# Redesigning a nanobody against a bacterial GST N-terminal domain protein

The starting design is a 120-residue nanobody set against a helix and a strand edge of a bacterial GST N-terminal domain-containing protein. All structures and outcomes here are model predictions, not experimental results.

Target: MNEPIHHGPLILYIKVGCGYCAKVLQAGQELGLVFDLKTVANPAVAEELIARGGKRQMPYLVDVDAGVEMYESDAIVEYLHQKFGPKE

Starting nanobody: QVQLVESGGGLVQAGGSLRLSCAASGSTDGVNRMGWYRQAPGKQRELVAAISNDGEAHYGDFVKGRFTISRGNAKNTVYLQMNSLSVEDTAVYYCAAKKLLTSYGIRVYWGQGTQVTVSS

Numbering runs sequentially along each chain, without an antibody scheme. In the binder's CDR3 loop, Tyr104, Ile106 and Val108 form backbone hydrogen bonds with target Tyr71, Glu69 and Gly67, respectively. Binder Lys98 makes a salt bridge with target Glu69 and bonds to the backbone of Arg52, close to that residue's positive charge. Binder Leu47, Ala50 and His58 gather around Ala51 on the target helix.

1. The first step is Y104V+I106S. Binder Tyr104 rests against target Tyr71, Glu72 and Ala75, and Ile106 against target Glu69. Predicted binding rises, and both substitutions stay. The smaller residues give up some packing but keep their backbone bonds, while binder Lys98 gains a hydrogen bond to target Tyr60 and escapes Arg52's charge. That may help, though neither substitution can be credited alone.

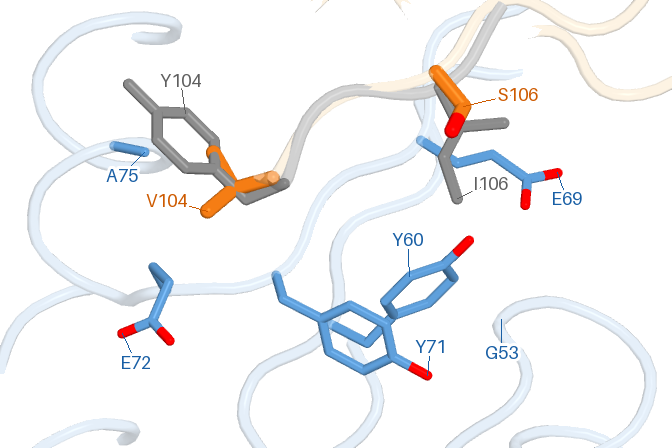
Y104V+I106S near target Glu69, Tyr71 and Glu72, with old side chains gray, new ones orange and target residues blue. Here and below, any dashes link polar atoms that lie close in one sampled model; the text counts only contacts that most of the models share.

2. G105V adds a side chain where the binder's glycine only grazes target Glu69 and Met70. Modelled affinity goes up sharply, and the substitution is kept. Val105 settles against Met70, probably burying hydrophobic surface while its branched shape steadies the extended backbone.

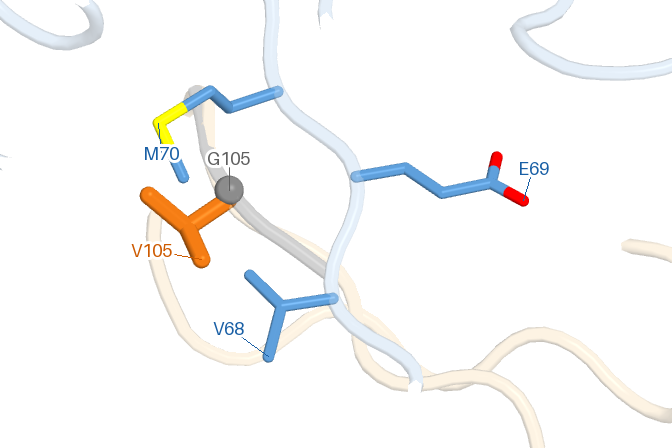
G105V beside target Val68, Glu69 and Met70.

3. H58K replaces a CDR2 histidine that hydrogen-bonds to target Glu47 and touches Ile50 and Ala51. The prediction is far worse than for the best design so far, so histidine stays. Lysine still reaches Ile50 and Ala51 but loses Glu47, which now lies near the binder's similarly charged Asp61. Histidine's geometry seems to matter more than a complementary charge.

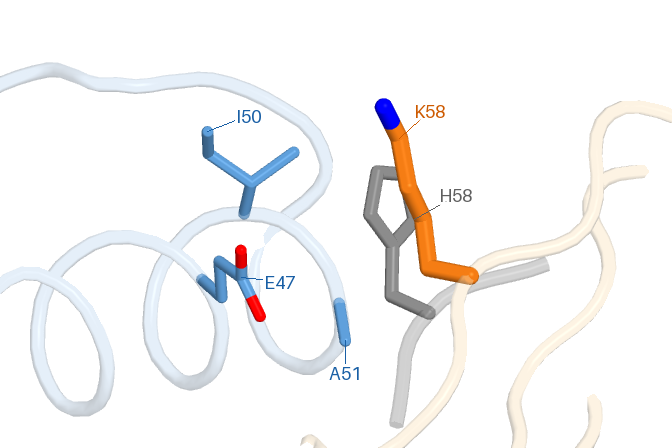
H58K beside target Glu47, Ile50 and Ala51.

4. K98H changes the CDR3 lysine, which now bonds to the backbone of target Arg52 and Gly53. This leaves computed binding about unchanged, and lysine is retained. Histidine keeps the Arg52 bond and leans on that residue, as does binder Arg33, perhaps offsetting the lost Gly53 bond.

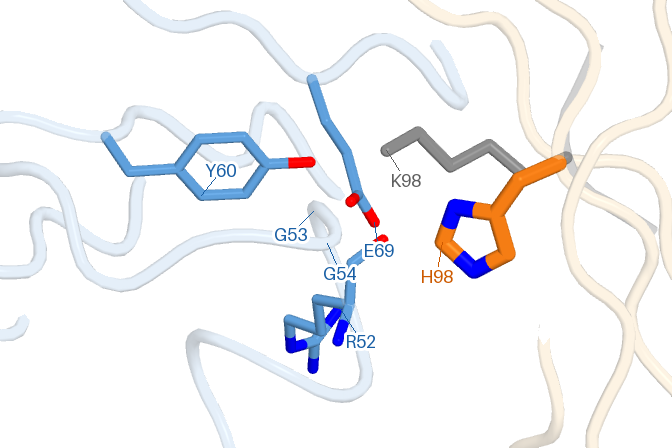
K98H near target Arg52, Gly53 and Glu69.

5. V104Y+V108A alters the binder valines touching target Glu72 and Glu69, respectively. The pair is predicted to be roughly neutral and is not adopted. Tyr104 adds contact with target Tyr71 and Ala75, Ala108 meets target Gly67 instead of Glu69, and binder Lys98 regains its salt bridge. The backbone pairing survives, and any gains and losses may cancel.

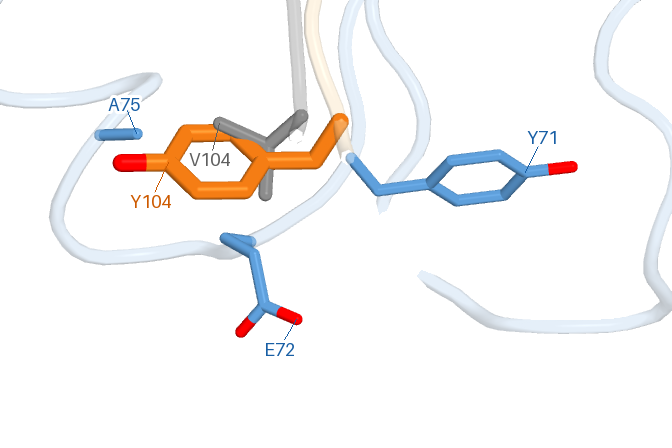
V104Y beside target Tyr71, Glu72 and Ala75.

6. N32D+V104Y changes CDR1's Asn32, which has no stable target contact, along with the valine touching target Glu72. The model shows a gain in affinity, and both carry forward. Asp32 also makes no lasting contact, and Tyr104 has the same partners as valine. Elsewhere, binder Arg107 bonds to target Ala66's backbone, and Lys98 trades its hydrogen bonds for packing. These contacts do not clearly explain the gain.

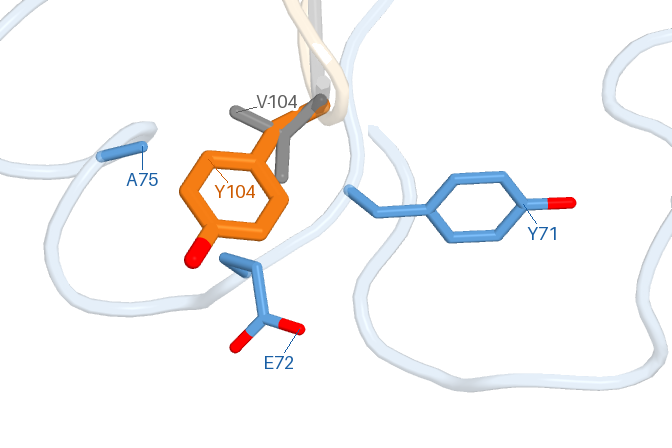
V104Y with target Tyr71, Glu72 and Ala75.

7. V105F puts an aromatic ring in place of the binder valine lying against target Met70. Predicted binding holds about steady, so valine remains. Phenylalanine spreads across target Val68, Met70 and Tyr79, suggesting that there is room here but that valine already supplies most of the benefit.

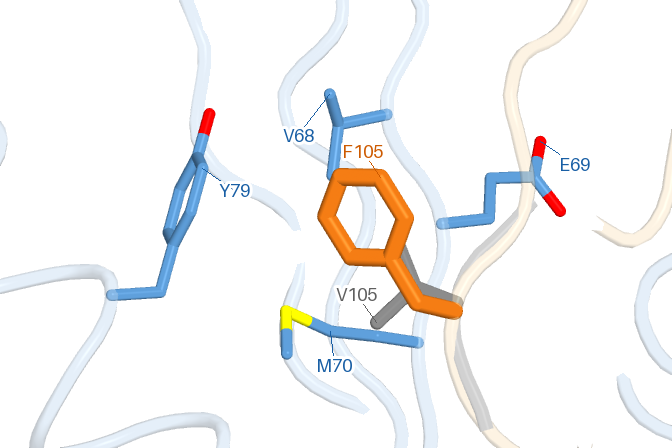
V105F among target Val68, Met70 and Tyr79.

8. R33D+K98N replaces CDR1's Arg33, which bonds to target Ala51's backbone, and Lys98, which lies along target Arg52 and Gly53. Expected affinity goes down steeply, and the pair is discarded. The model cannot place this variant reliably. Positive side chains may suit the exposed carbonyls at the target helix's end, where aspartate would be unwelcome.

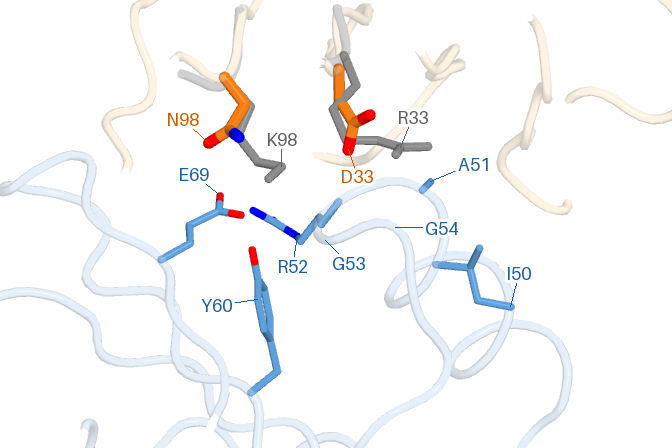
R33D+K98N laid onto the earlier design's pose, near target Ala51, Arg52 and Gly53.

9. H58A+R107Y removes the binder histidine bonded to target Glu47 and the arginine bonded to target Ala66. The computed result is worse than the best design so far, and neither is kept. Ala58 touches target Glu47 and Ala51, and Tyr107 touches target Gly67. Losing the original hydrogen bonds probably outweighs a new one from binder Tyr59's backbone to Glu47.

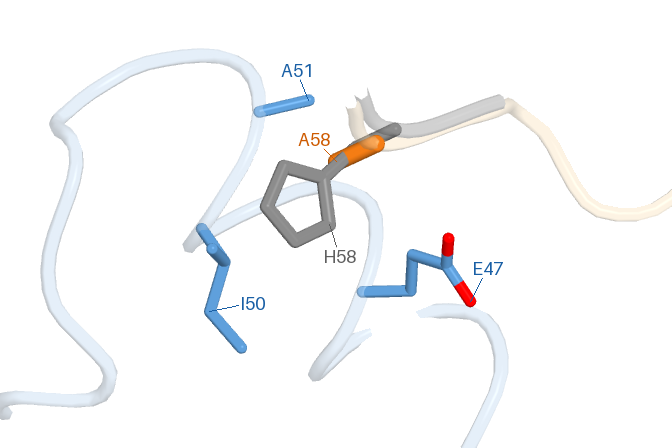
H58A beside target Glu47, Ile50 and Ala51.

10. K98E+Y104W reverses the binder's charge beside target Arg52 and Gly53 and enlarges the ring next to target Glu72. The pair is predicted to be highly detrimental and is dropped. No dependable binding arrangement emerges. Glutamate might be repelled by target Glu69, or tryptophan might fit poorly, but the effects cannot be separated.

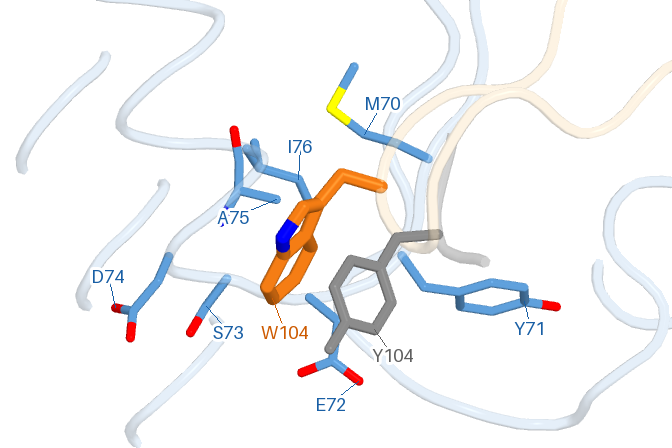
Y104W laid onto the earlier design's pose, near target Tyr71, Glu72 and Ala75.

11. R33F+V108Q changes the binder arginine bonded to target Ala51 and the valine that pairs with target Gly67 and touches Glu69. The modelled loss in affinity is large, and the variant is set aside. Its placement is uncertain. Phenylalanine's side chain cannot donate arginine's hydrogen bond, and flexible glutamine may support the strand less well.

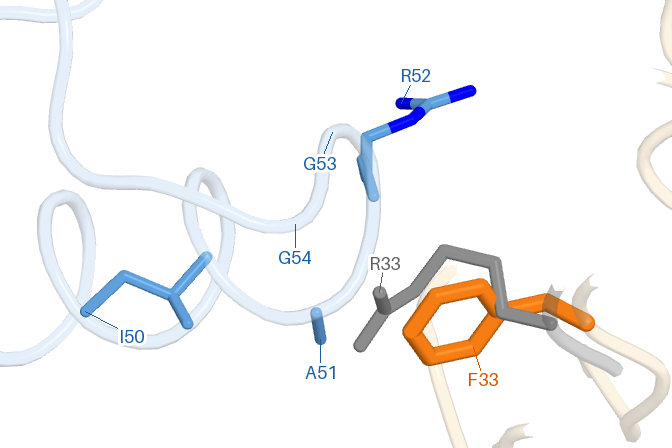
R33F near target Ala51, Arg52 and Gly53.

12. V108D makes the binder residue resting on target Glu69 acidic. Binding drops sharply in the model, so valine stays. Asp108 keeps the backbone bond to target Gly67 but brings its charge close to Glu69, making repulsion the likely cause. Binder Arg33 also loses its bond to target Ala51.

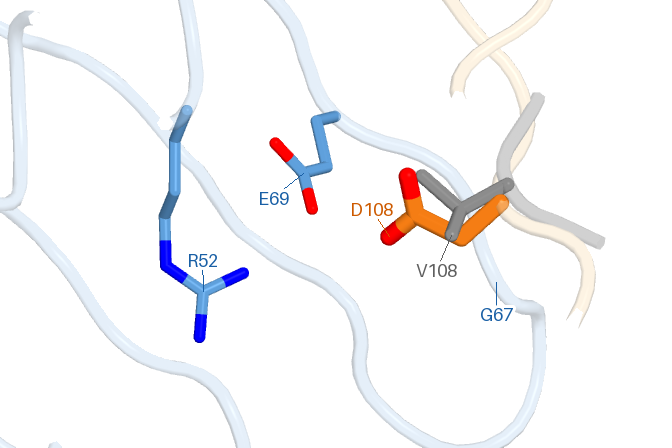
V108D near target Arg52, Gly67 and Glu69.

13. A50L+K98T enlarges the CDR2 alanine touching target Ala51 and shortens the lysine against target Arg52 and Gly53. Predicted affinity goes down, and the pair is rejected. Leu50 still meets Ala51, but the binder's framework Leu47 no longer does, and Thr98 scarcely reaches Arg52. Crowding, lost reach or both could be responsible.

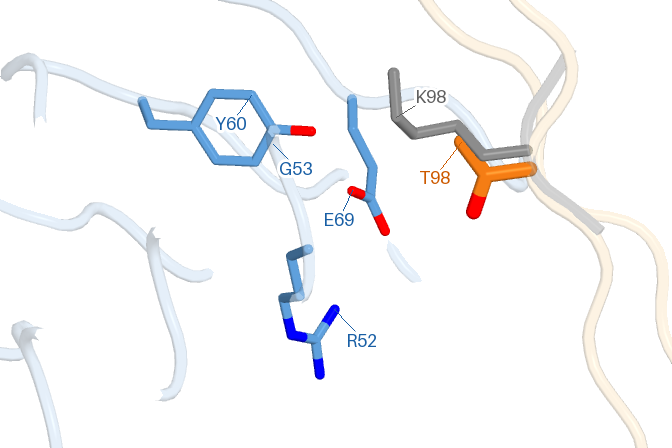
K98T near target Arg52, Gly53 and Tyr60.

14. S106N+V108L enlarges the binder residues whose backbones pair with target Glu69 and Gly67. The prediction is far worse, leaving the best design so far in place. The modelled complex is too uncertain to read contacts from. Both replacements favor strands less than their predecessors, which might disturb the pairing.

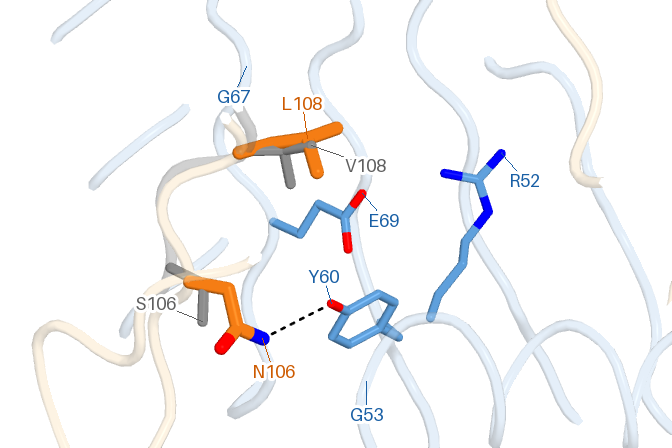
S106N+V108L near target Tyr60, Gly67 and Glu69.

15. K98H+V105G replaces the binder lysine against target Arg52 and Gly53 and the valine on target Met70. This greatly weakens computed binding and is not kept. His98 bonds to Arg52's backbone, while Gly105 hardly meets Met70. Since K98H was neutral in step 4 and G105V helped greatly in step 2, glycine is the likelier cause.

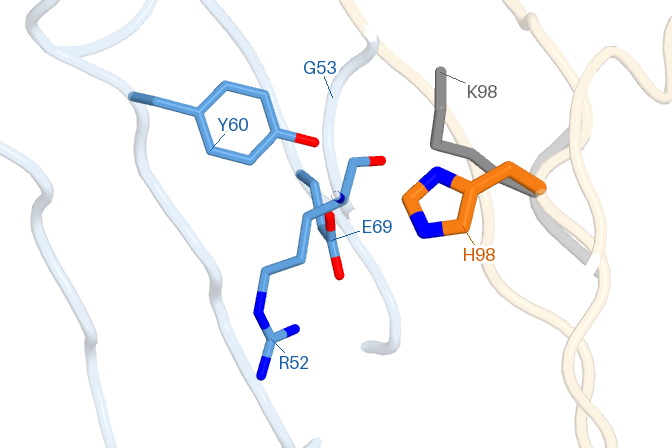
K98H with target Arg52, Gly53 and Tyr60.

16. R33S shortens the binder arginine that reaches target Ala51's backbone. The substitution is expected to be strongly detrimental, so arginine stays. Serine finds no stable target contact, and binder Ala50 also loses touch with Ala51. This lone substitution suggests that Arg33 helps hold the nanobody against the helix, consistent with steps 8 and 11.

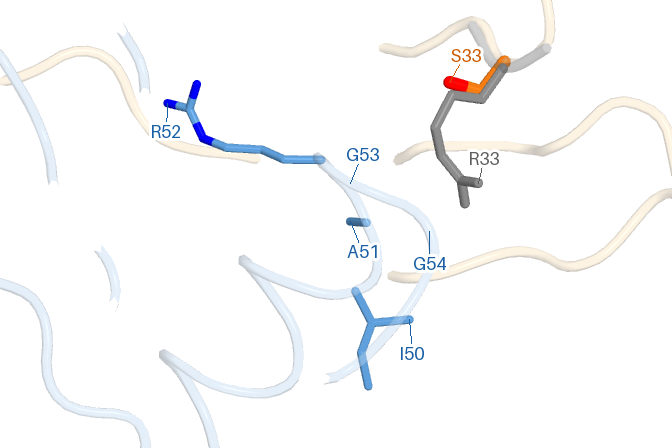
R33S near target Ile50, Ala51 and Arg52.

The best design overall comes from step 6 and is predicted to bind far better than the start, with a confidently modelled interface. Its net change is N32D+G105V+I106S, since position 104 has returned to tyrosine.

Final nanobody: QVQLVESGGGLVQAGGSLRLSCAASGSTDGVDRMGWYRQAPGKQRELVAAISNDGEAHYGDFVKGRFTISRGNAKNTVYLQMNSLSVEDTAVYYCAAKKLLTSYVSRVYWGQGTQVTVSS

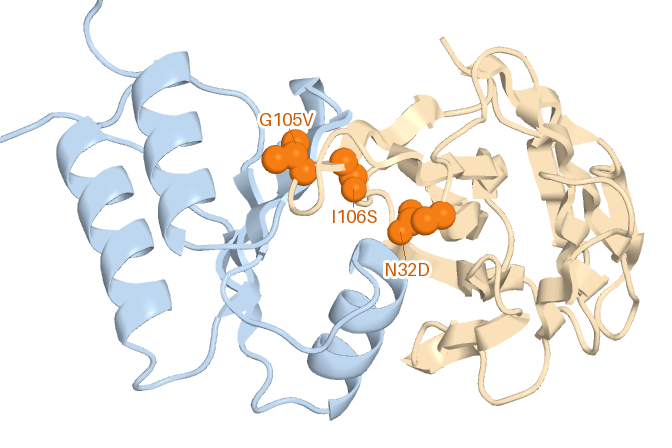
The final complex, with the target pale blue, the binder pale orange and side chains that differ from the start as orange spheres.

The predictions favor a binder that holds both the target's strand edge and its helix. Along the strand, binder positions 104, 106 and 108 pair through their backbones with target Tyr71, Glu69 and Gly67. Tyrosine or valine serves at 104, serine at 106, and a small nonpolar residue at 108. The clearest gain is a hydrophobic side chain at 105 against target Met70, where valine is enough.

At the helix, the model favors binder Arg33 bonding to target Ala51's backbone and binder His58 bonding to target Glu47. It also favors a residue at 98 that reaches target Arg52, such as lysine or histidine, and tentatively a small one at 50.

The predictions argue against glycine at binder position 105, an acid at 108, lysine at 58 and removing Arg33. Enlarging 106 and 108 together also fares badly, as does glutamate at 98 combined with tryptophan at 104.